# Fitting a minibinder to ArsC

The site on the target protein ArsC mixes aromatic and aliphatic side chains with exposed backbone and positive charges. A binder must cover nonpolar surface without stranding polar groups away from water. Here a 65-residue minibinder faces that problem. All structures and binding outcomes below come from computation rather than measurement.

ArsC sequence: MEKKIKVLFVCVHNSARSQMAEAFLNELGSEFFFAESAGLEAGTLNPLAVAVMKEEGIDISNNKTKSAFDFFKQGKLYHYVITVCDESSKERCPLFPGITKRIHWSFDDPSSLTGSEEEKLEKTRQIRDHIKAAVEDFIRNVK

Starting binder: SLEGASPEEQREIMTEFLRDLIKFLKMYKVGKKEALELFDMRSEQYGVEEDLYRELREELIKVYQ

The predicted pose of the binder on its target:
């Protein structure tokens, strides 16, 4: 199959949640899916996300953070746009205009975590696991 | 998705898309010329109906007045 289902994960900064979702979908679903990620703003790659993804054997340390506006200007089209924000907070949920299938995922933002570095790492690990499960469910339901 | 949608549903989907597009262009404070070019490009990409395209394009122009 040469044609894959194109998926865009969008969060606010493209620093953690959308990066992890992109990496998982490409790692676990590459037979059927091609994933990209972007942010409302191009932030800074979160080292906690890098660390917890490395535990899964996935190296995102060289990933760039990307602007959704730049993707839009390039004319990029997707079958799915999955927006990621924390619905329990006042975080503004990102927008990517298009006639696409839209899914909304609510996950805590690793960038807003407090505590010791060990506590932040553990909480980021939990967020990673929730994202991985959501990606696995997406693959099963869409494929 | 437009597949299986009634003409009324398709028009609603296209309207929502164009309004989201205007919000997106405003958020990034895109200049008038570039905003119209991007609006036109995406409207054409999705085959937006001519009357809806003209109506929402006038709304975009009003943002710059």
């Amino acid at each position: 199959m040469e044609k894959k289902i194109k998926v865009l994960f969008v969060c606010v900064h493209n620093s953690a949640r959308s990066q992890m979702a992109e990496a998982f979908l490409n790692e676990l679903g590459s037979e059927f899916f091609f994933a990209e990620s972007a942010g409302l703003e191009a932030g800074t790659l979160n080292p906690l996300a890098v660390a917890v993804m490395k535990e899964e054997g996935i190296d995102i340390s060289n990933n760039k953070t990307k602007s959704a506006f730049d993707f839009f200007k390039q004319g990029k089209l997707y079958h799915y746009v999955i927006t990621v924000c924390d619905e329990s907070s006042k975080e503004r949920c990102p927008l990517f205009p298009g006639i696409t299938k839209r899914i909304h995922w609510s996950f805590d933002d690793p960038s807003s975590l407090t505590g010791s570095e060990e506590e932040k790492l553990e909480k980021t690990r939990q967020i990673r696991d929730h994202i991985k499960a959501a990606v696995e469910d997406f693959i099963r339901n869409v494929k | 998705s437009l597949e299986g949608a009634s003409p009324e549903e398709q028009r609603e989907i296209m309207t929502e898309f164009l309004r989201d597009l205007i919000k997106f262009l405003k958020m990034y404070k895109v200049g008038k010329k570039e905003a119209l070019e991007l609006f036109d490009m995406r409207s054409e990409q999705y085959g937006v109906e001519e009357d809806l395209y003209r109506e929402l394009r006038e709304e975009l122009i009003k943002v710059y007045q």

Each candidate is built from, and compared with, the template, meaning the best design so far. Target residues are marked as ArsC's; all others belong to the binder.

## D20M/Y28H

Problem: Categorise D20M/Y28H: is it predicted to enhance affinity, reduce it, or be neutral?

Solution: Affinity-enhancing, by prediction. On helix 1, M20 keeps aspartate's contact with ArsC L95 and adds ArsC P97 and R102. H28 still lies against ArsC L40 and F69 but lacks tyrosine's backbone hydrogen bond. Methionine plausibly suits this largely nonpolar patch better than a carboxylate, though neither substitution is tested alone. Both enter the template.

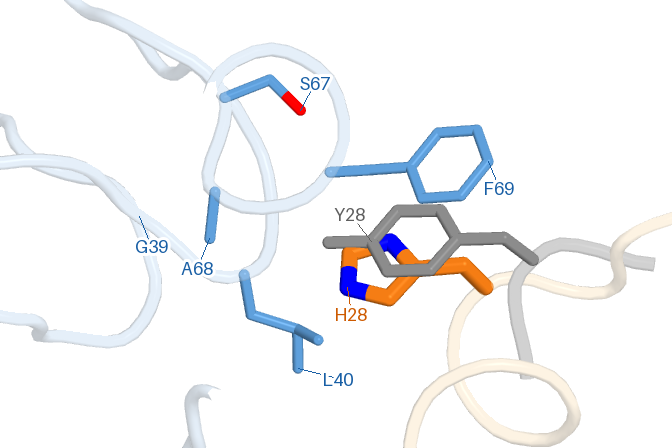
Y28H beside ArsC L40 and F69, with the old side chain gray, the new one orange and target residues blue. In every panel, a dashed line is a polar contact in that particular model; the text follows the consensus of the predictions, so the two can differ.

## H28F

Problem: Would H28F tighten or loosen the modelled grip?

Solution: Loosen it, in the model. Phenylalanine retains ArsC L40 and F69 and also reaches ArsC A68, so the contacts do not explain the setback. H28 stays.

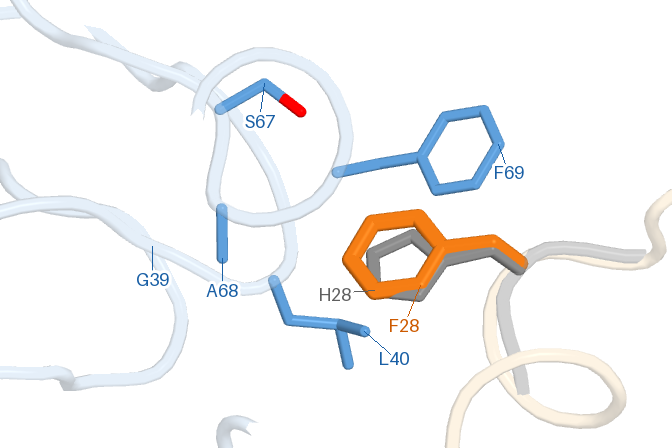
H28F near ArsC L40, A68 and F69.

## F24M/Y46M

Problem: What verdict would you give F24M/Y46M?

Solution: Unfavourable; predicted binding drops sharply. On helix 1, F24 spans ArsC A68, F69, F72, L95 and P97, whereas methionine misses ArsC A68 and L95. On helix 2, M46 touches ArsC I99 as tyrosine does. Losing the broad F24 ring is a likely cost, but Y46M may share the blame.

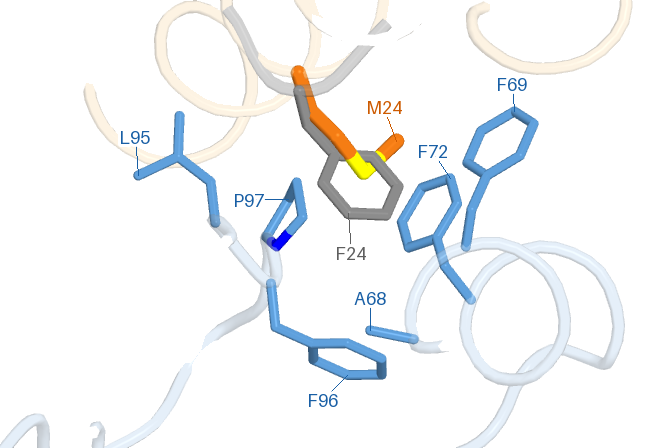
F24M among ArsC F69, F72, L95 and P97.

## L21Y/F24I

Problem: How does L21Y/F24I look for predicted binding?

Solution: Very poor; computed binding deteriorates greatly. On helix 1, Y21 keeps leucine's contact with ArsC F72 but loses ArsC P97. I24 trades ArsC A68 for ArsC F96, while M14 and F17 leave ArsC I99. Together, the bulky tyrosine and branched isoleucine may disturb how the helix sits.

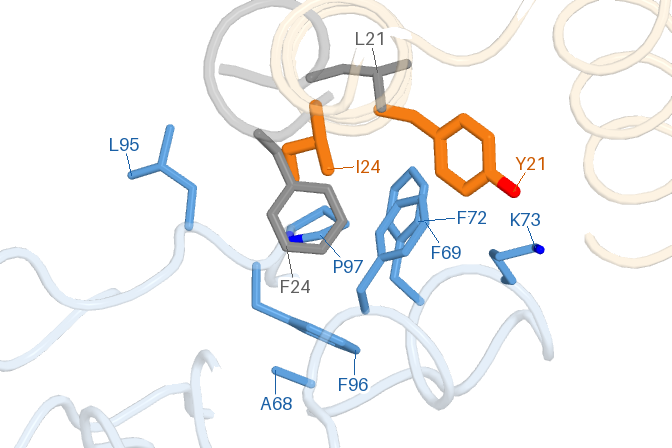
L21Y/F24I near ArsC F69, F72, F96 and P97.

## E34D/R42A

Problem: Make a call on E34D/R42A: keep, cut, or indifferent?

Solution: Cut; predicted binding worsens severely. On helix 2, the shorter D34 loses glutamate's salt bridge to ArsC K73. A42 only grazes ArsC F72, where arginine both packs and hydrogen-bonds to the backbone. Either loss could matter.

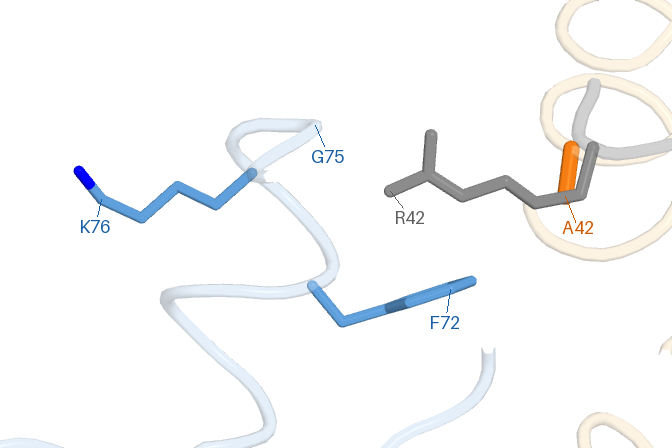
R42A beside ArsC F72, G75 and K76.

## I13L/F24M

Problem: Is I13L/F24M expected to be affinity-enhancing, affinity-reducing, or affinity-neutral?

Solution: Strongly affinity-reducing, as computed. Position 13 on helix 1 loses ArsC I99, as do M14 and F17, and M24 retains only ArsC F69. The binder appears to shift, though neither substitution can be singled out.

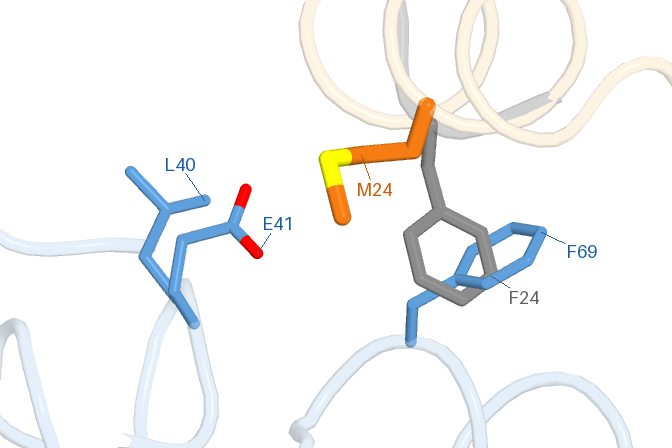
F24M near ArsC L40, E41 and F69, with the old binder laid onto the new pose.

## L21A

Problem: Would L21A tighten or loosen the predicted hold on ArsC?

Solution: Tighten it, by prediction. Alanine keeps ArsC P97 and gives up ArsC F72. Meanwhile, R42 exchanges its backbone hydrogen bond to ArsC F72 for bonds to ArsC G75 and K76. A smaller side chain may let its neighbours settle more comfortably. L21A joins the template.

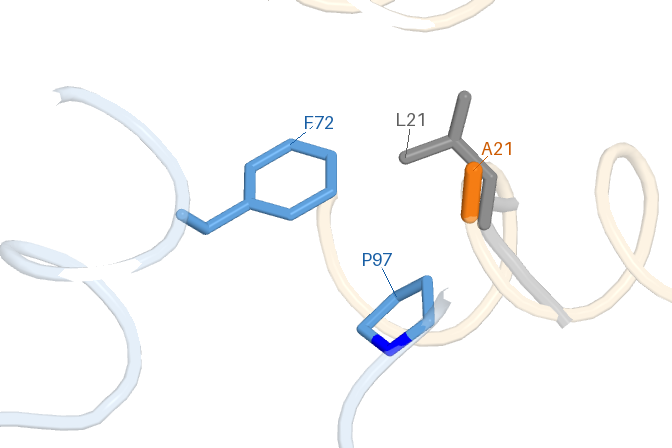
L21A beside ArsC F72 and P97.

## L2V/F24S

Problem: What is your verdict on L2V/F24S?

Solution: Unfavourable; predicted binding falls steeply. In the template, loop residue L2 touches ArsC I99, and F24 lies among nonpolar side chains. The candidate cannot be placed reliably, so its contacts are unknown. Small, polar serine probably cannot replace the ring, although L2V may contribute.

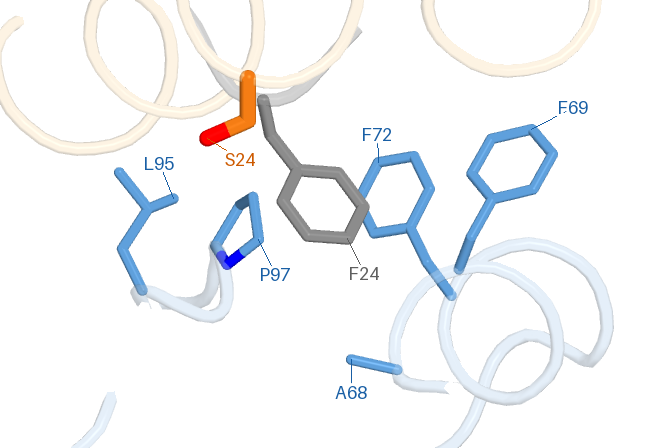
F24S near ArsC F69, F72 and P97, with the variant laid onto the earlier design's pose.

## H28F/R42F

Problem: How does H28F/R42F look?

Solution: Poor; modelled binding deteriorates badly. F28 keeps histidine's partners. F42 still rests on ArsC F72 and G75 but cannot make arginine's hydrogen bonds to the backbone of ArsC G75 and K76. That loss plausibly compounds the cost seen earlier with H28F.

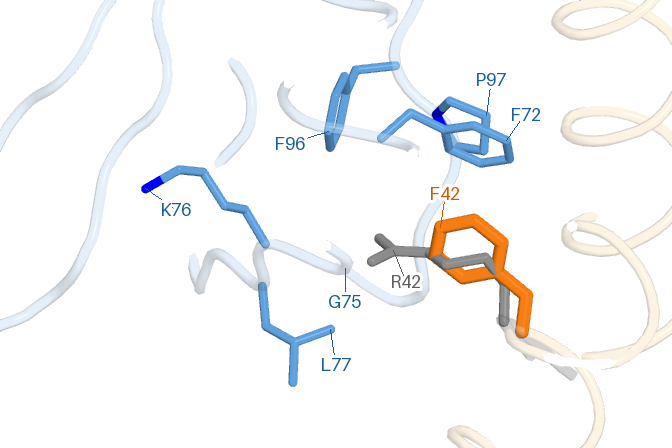
R42F beside ArsC F72, G75 and K76.

## R42A

Problem: Your call on R42A alone: keep, cut, or indifferent?

Solution: Cut; expected binding is far weaker. Alanine touches ArsC F72 but loses ArsC G75 and the backbone hydrogen bonds. This isolates position 42 and suggests that arginine's reach and hydrogen-bond donors matter.

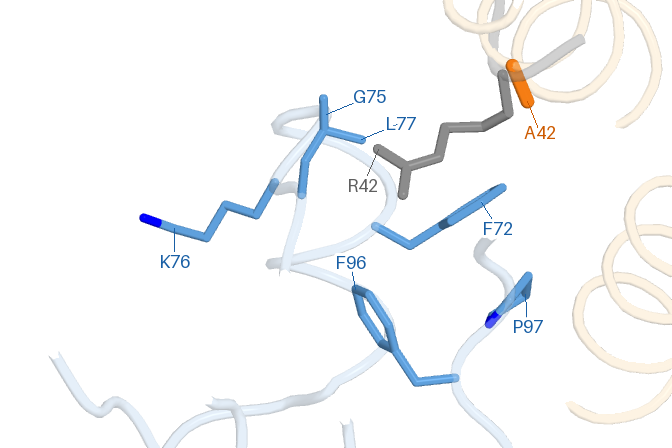
R42A near ArsC F72, G75 and K76.

## Q45E

Problem: Categorise the predicted effect of Q45E on affinity: enhancing, reducing, or neutral?

Solution: Reducing, by a large computed margin. On helix 2, Q45 lies against ArsC G75 and L77 and hydrogen-bonds to the former's backbone. Glutamate makes no lasting contact, and R42 loses its backbone bonds too. Despite its similar shape, a carboxylate cannot donate to a backbone carbonyl, which may explain the result.

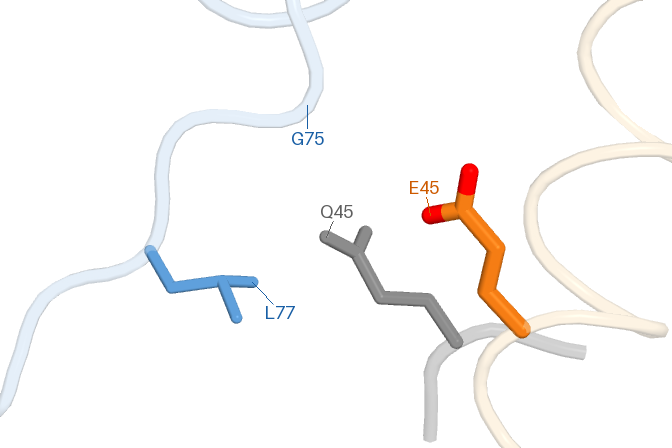
Q45E beside ArsC G75 and L77.

## M27R

Problem: Would M27R tighten or loosen the computed grip?

Solution: Loosen it, by prediction. On helix 1, M27 touches ArsC L40 and L95. Arginine keeps only the former and brings its positive charge close to ArsC R92. Repulsion and lost packing probably both contribute.

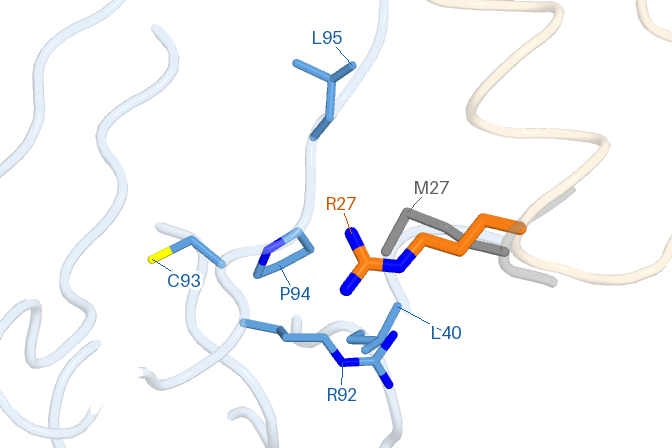
M27R near ArsC L40, R92 and L95.

## F24V

Problem: What verdict does F24V earn?

Solution: Unfavourable; predicted binding goes far down. Of the ring's partners, valine retains only ArsC F69, while I13 and F17 lose ArsC I99. Being hydrophobic seems insufficient here without phenylalanine's size and shape.

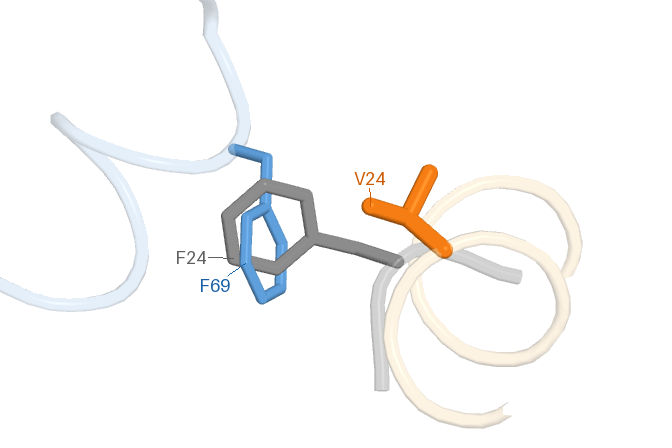
F24V beside ArsC F69, with the old binder laid onto the new pose.

## M20W

Problem: How does M20W look for modelled binding?

Solution: Poor; predicted binding deteriorates sharply. Tryptophan meets ArsC L95, P97 and R102 just as methionine does. Elsewhere, however, R42 and Y46 lose backbone hydrogen bonds to ArsC K76 and I99, respectively. The rigid, bulky ring may nudge helix 2 out of position.

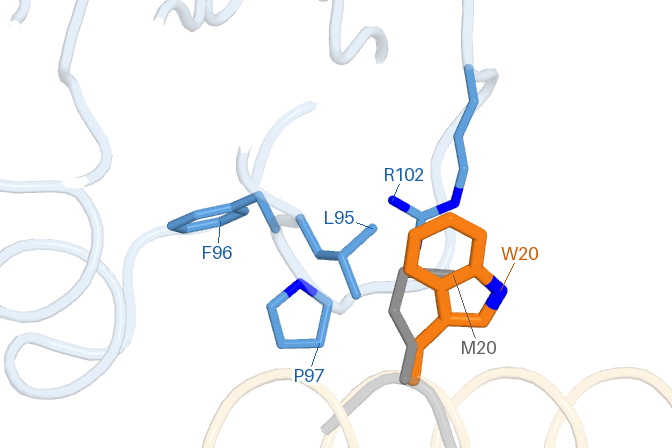
M20W near ArsC L95, P97 and R102.

## F17I

Problem: Make a call on F17I: keep, cut, or indifferent?

Solution: Keep; predicted binding improves. On helix 1, isoleucine holds ArsC G98 and I99 but releases ArsC P97. R42 regains its backbone bond to ArsC F72 and loses the one to ArsC G75. A compact side chain may fit this target loop better, though the contacts offer no clear explanation. F17I enters the template.

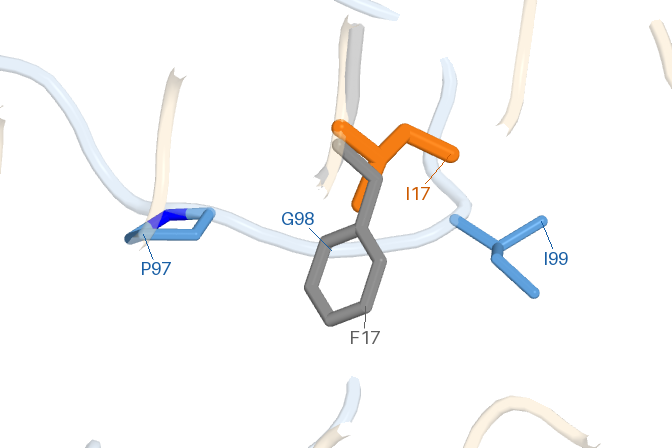
F17I beside ArsC P97, G98 and I99.

## F24M

Problem: Is F24M alone predicted to enhance affinity, reduce it, or leave it unchanged?

Solution: Reduce it, in the model. Methionine keeps ArsC F69, F72 and P97 but loses ArsC A68, L95 and F96. A flexible chain apparently fills this space less well than a flat ring.

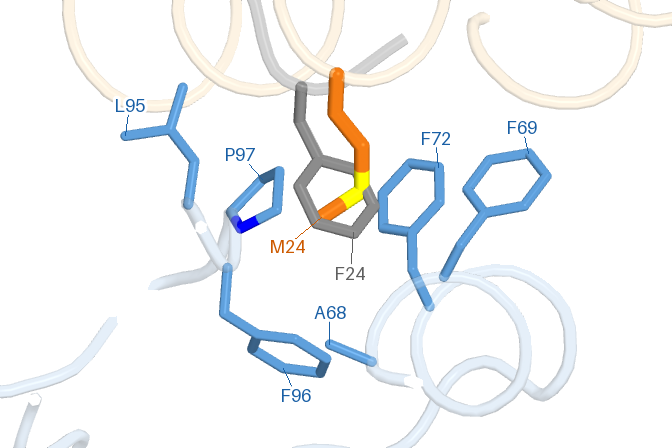
F24M among ArsC A68, F69, F72, L95, F96 and P97.

## A21L

Problem: Would A21L tighten or loosen the predicted grip?

Solution: Loosen it, as computed. Leucine keeps ArsC P97 and regains ArsC F72, but F24 loses ArsC A68. This agrees with L21A and suggests that bulk at position 21 crowds the neighbouring ring.

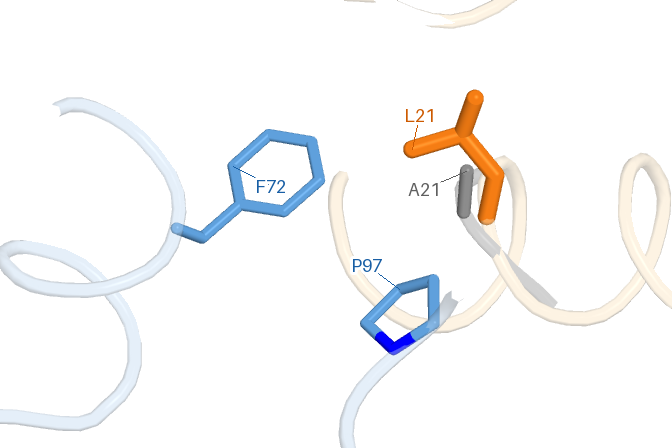
A21L beside ArsC F72 and P97.

## R42L

Problem: What verdict would you give R42L?

Solution: Unfavourable; predicted binding drops greatly. Leucine rests against ArsC F72 but loses the hydrogen bond to its backbone and the contact with ArsC G75. As with alanine and phenylalanine, nonpolar contact seems unable to replace arginine's polar tip.

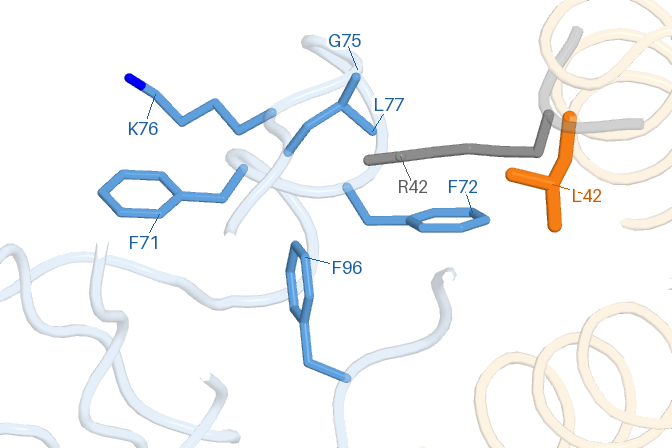
R42L near ArsC F72, G75 and K76.

## F17I/D20M/L21A/Y28H

The best design carries these four substitutions. It is predicted to bind far better than the starting binder, and its interface is modelled with confidence.

Final binder: SLEGASPEEQREIMTEILRMAIKFLKMHKVGKKEALELFDMRSEQYGVEEDLYRELREELIKVYQ

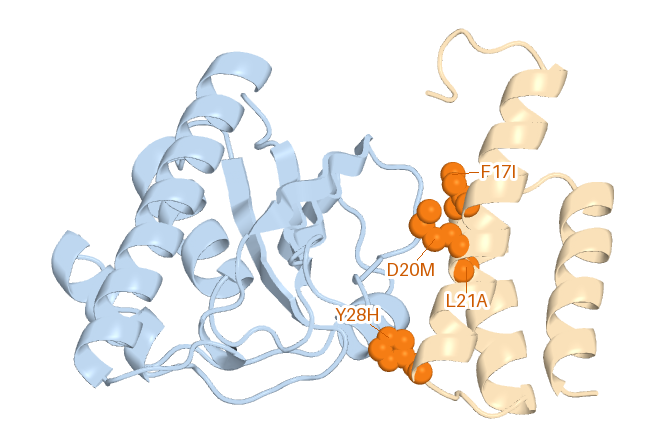
The final complex, with ArsC pale blue, the binder pale orange and the side chains changed by F17I/D20M/L21A/Y28H as orange spheres.

## What ArsC wants from a binder

The predictions favour a nonpolar helix 1 face centred on F24, whose ring bridges ArsC's helical A68, F69 and F72 and its L95–P97 loop. Around that ring, they prefer moderate or small side chains: isoleucine at 17, methionine at 20 and 27, and alanine at 21. Histidine fares better than phenylalanine at 28.

On helix 2, they favour hydrogen-bond donors, with R42 and Q45 reaching the backbone of ArsC F72 and G75.

They disfavour smaller or more flexible replacements for F24, extra bulk at 17, 20 or 21, positive charge at 27 near ArsC R92, a nonpolar residue at 42 and a carboxylate at 45. Touching more of the target does not by itself improve predicted binding.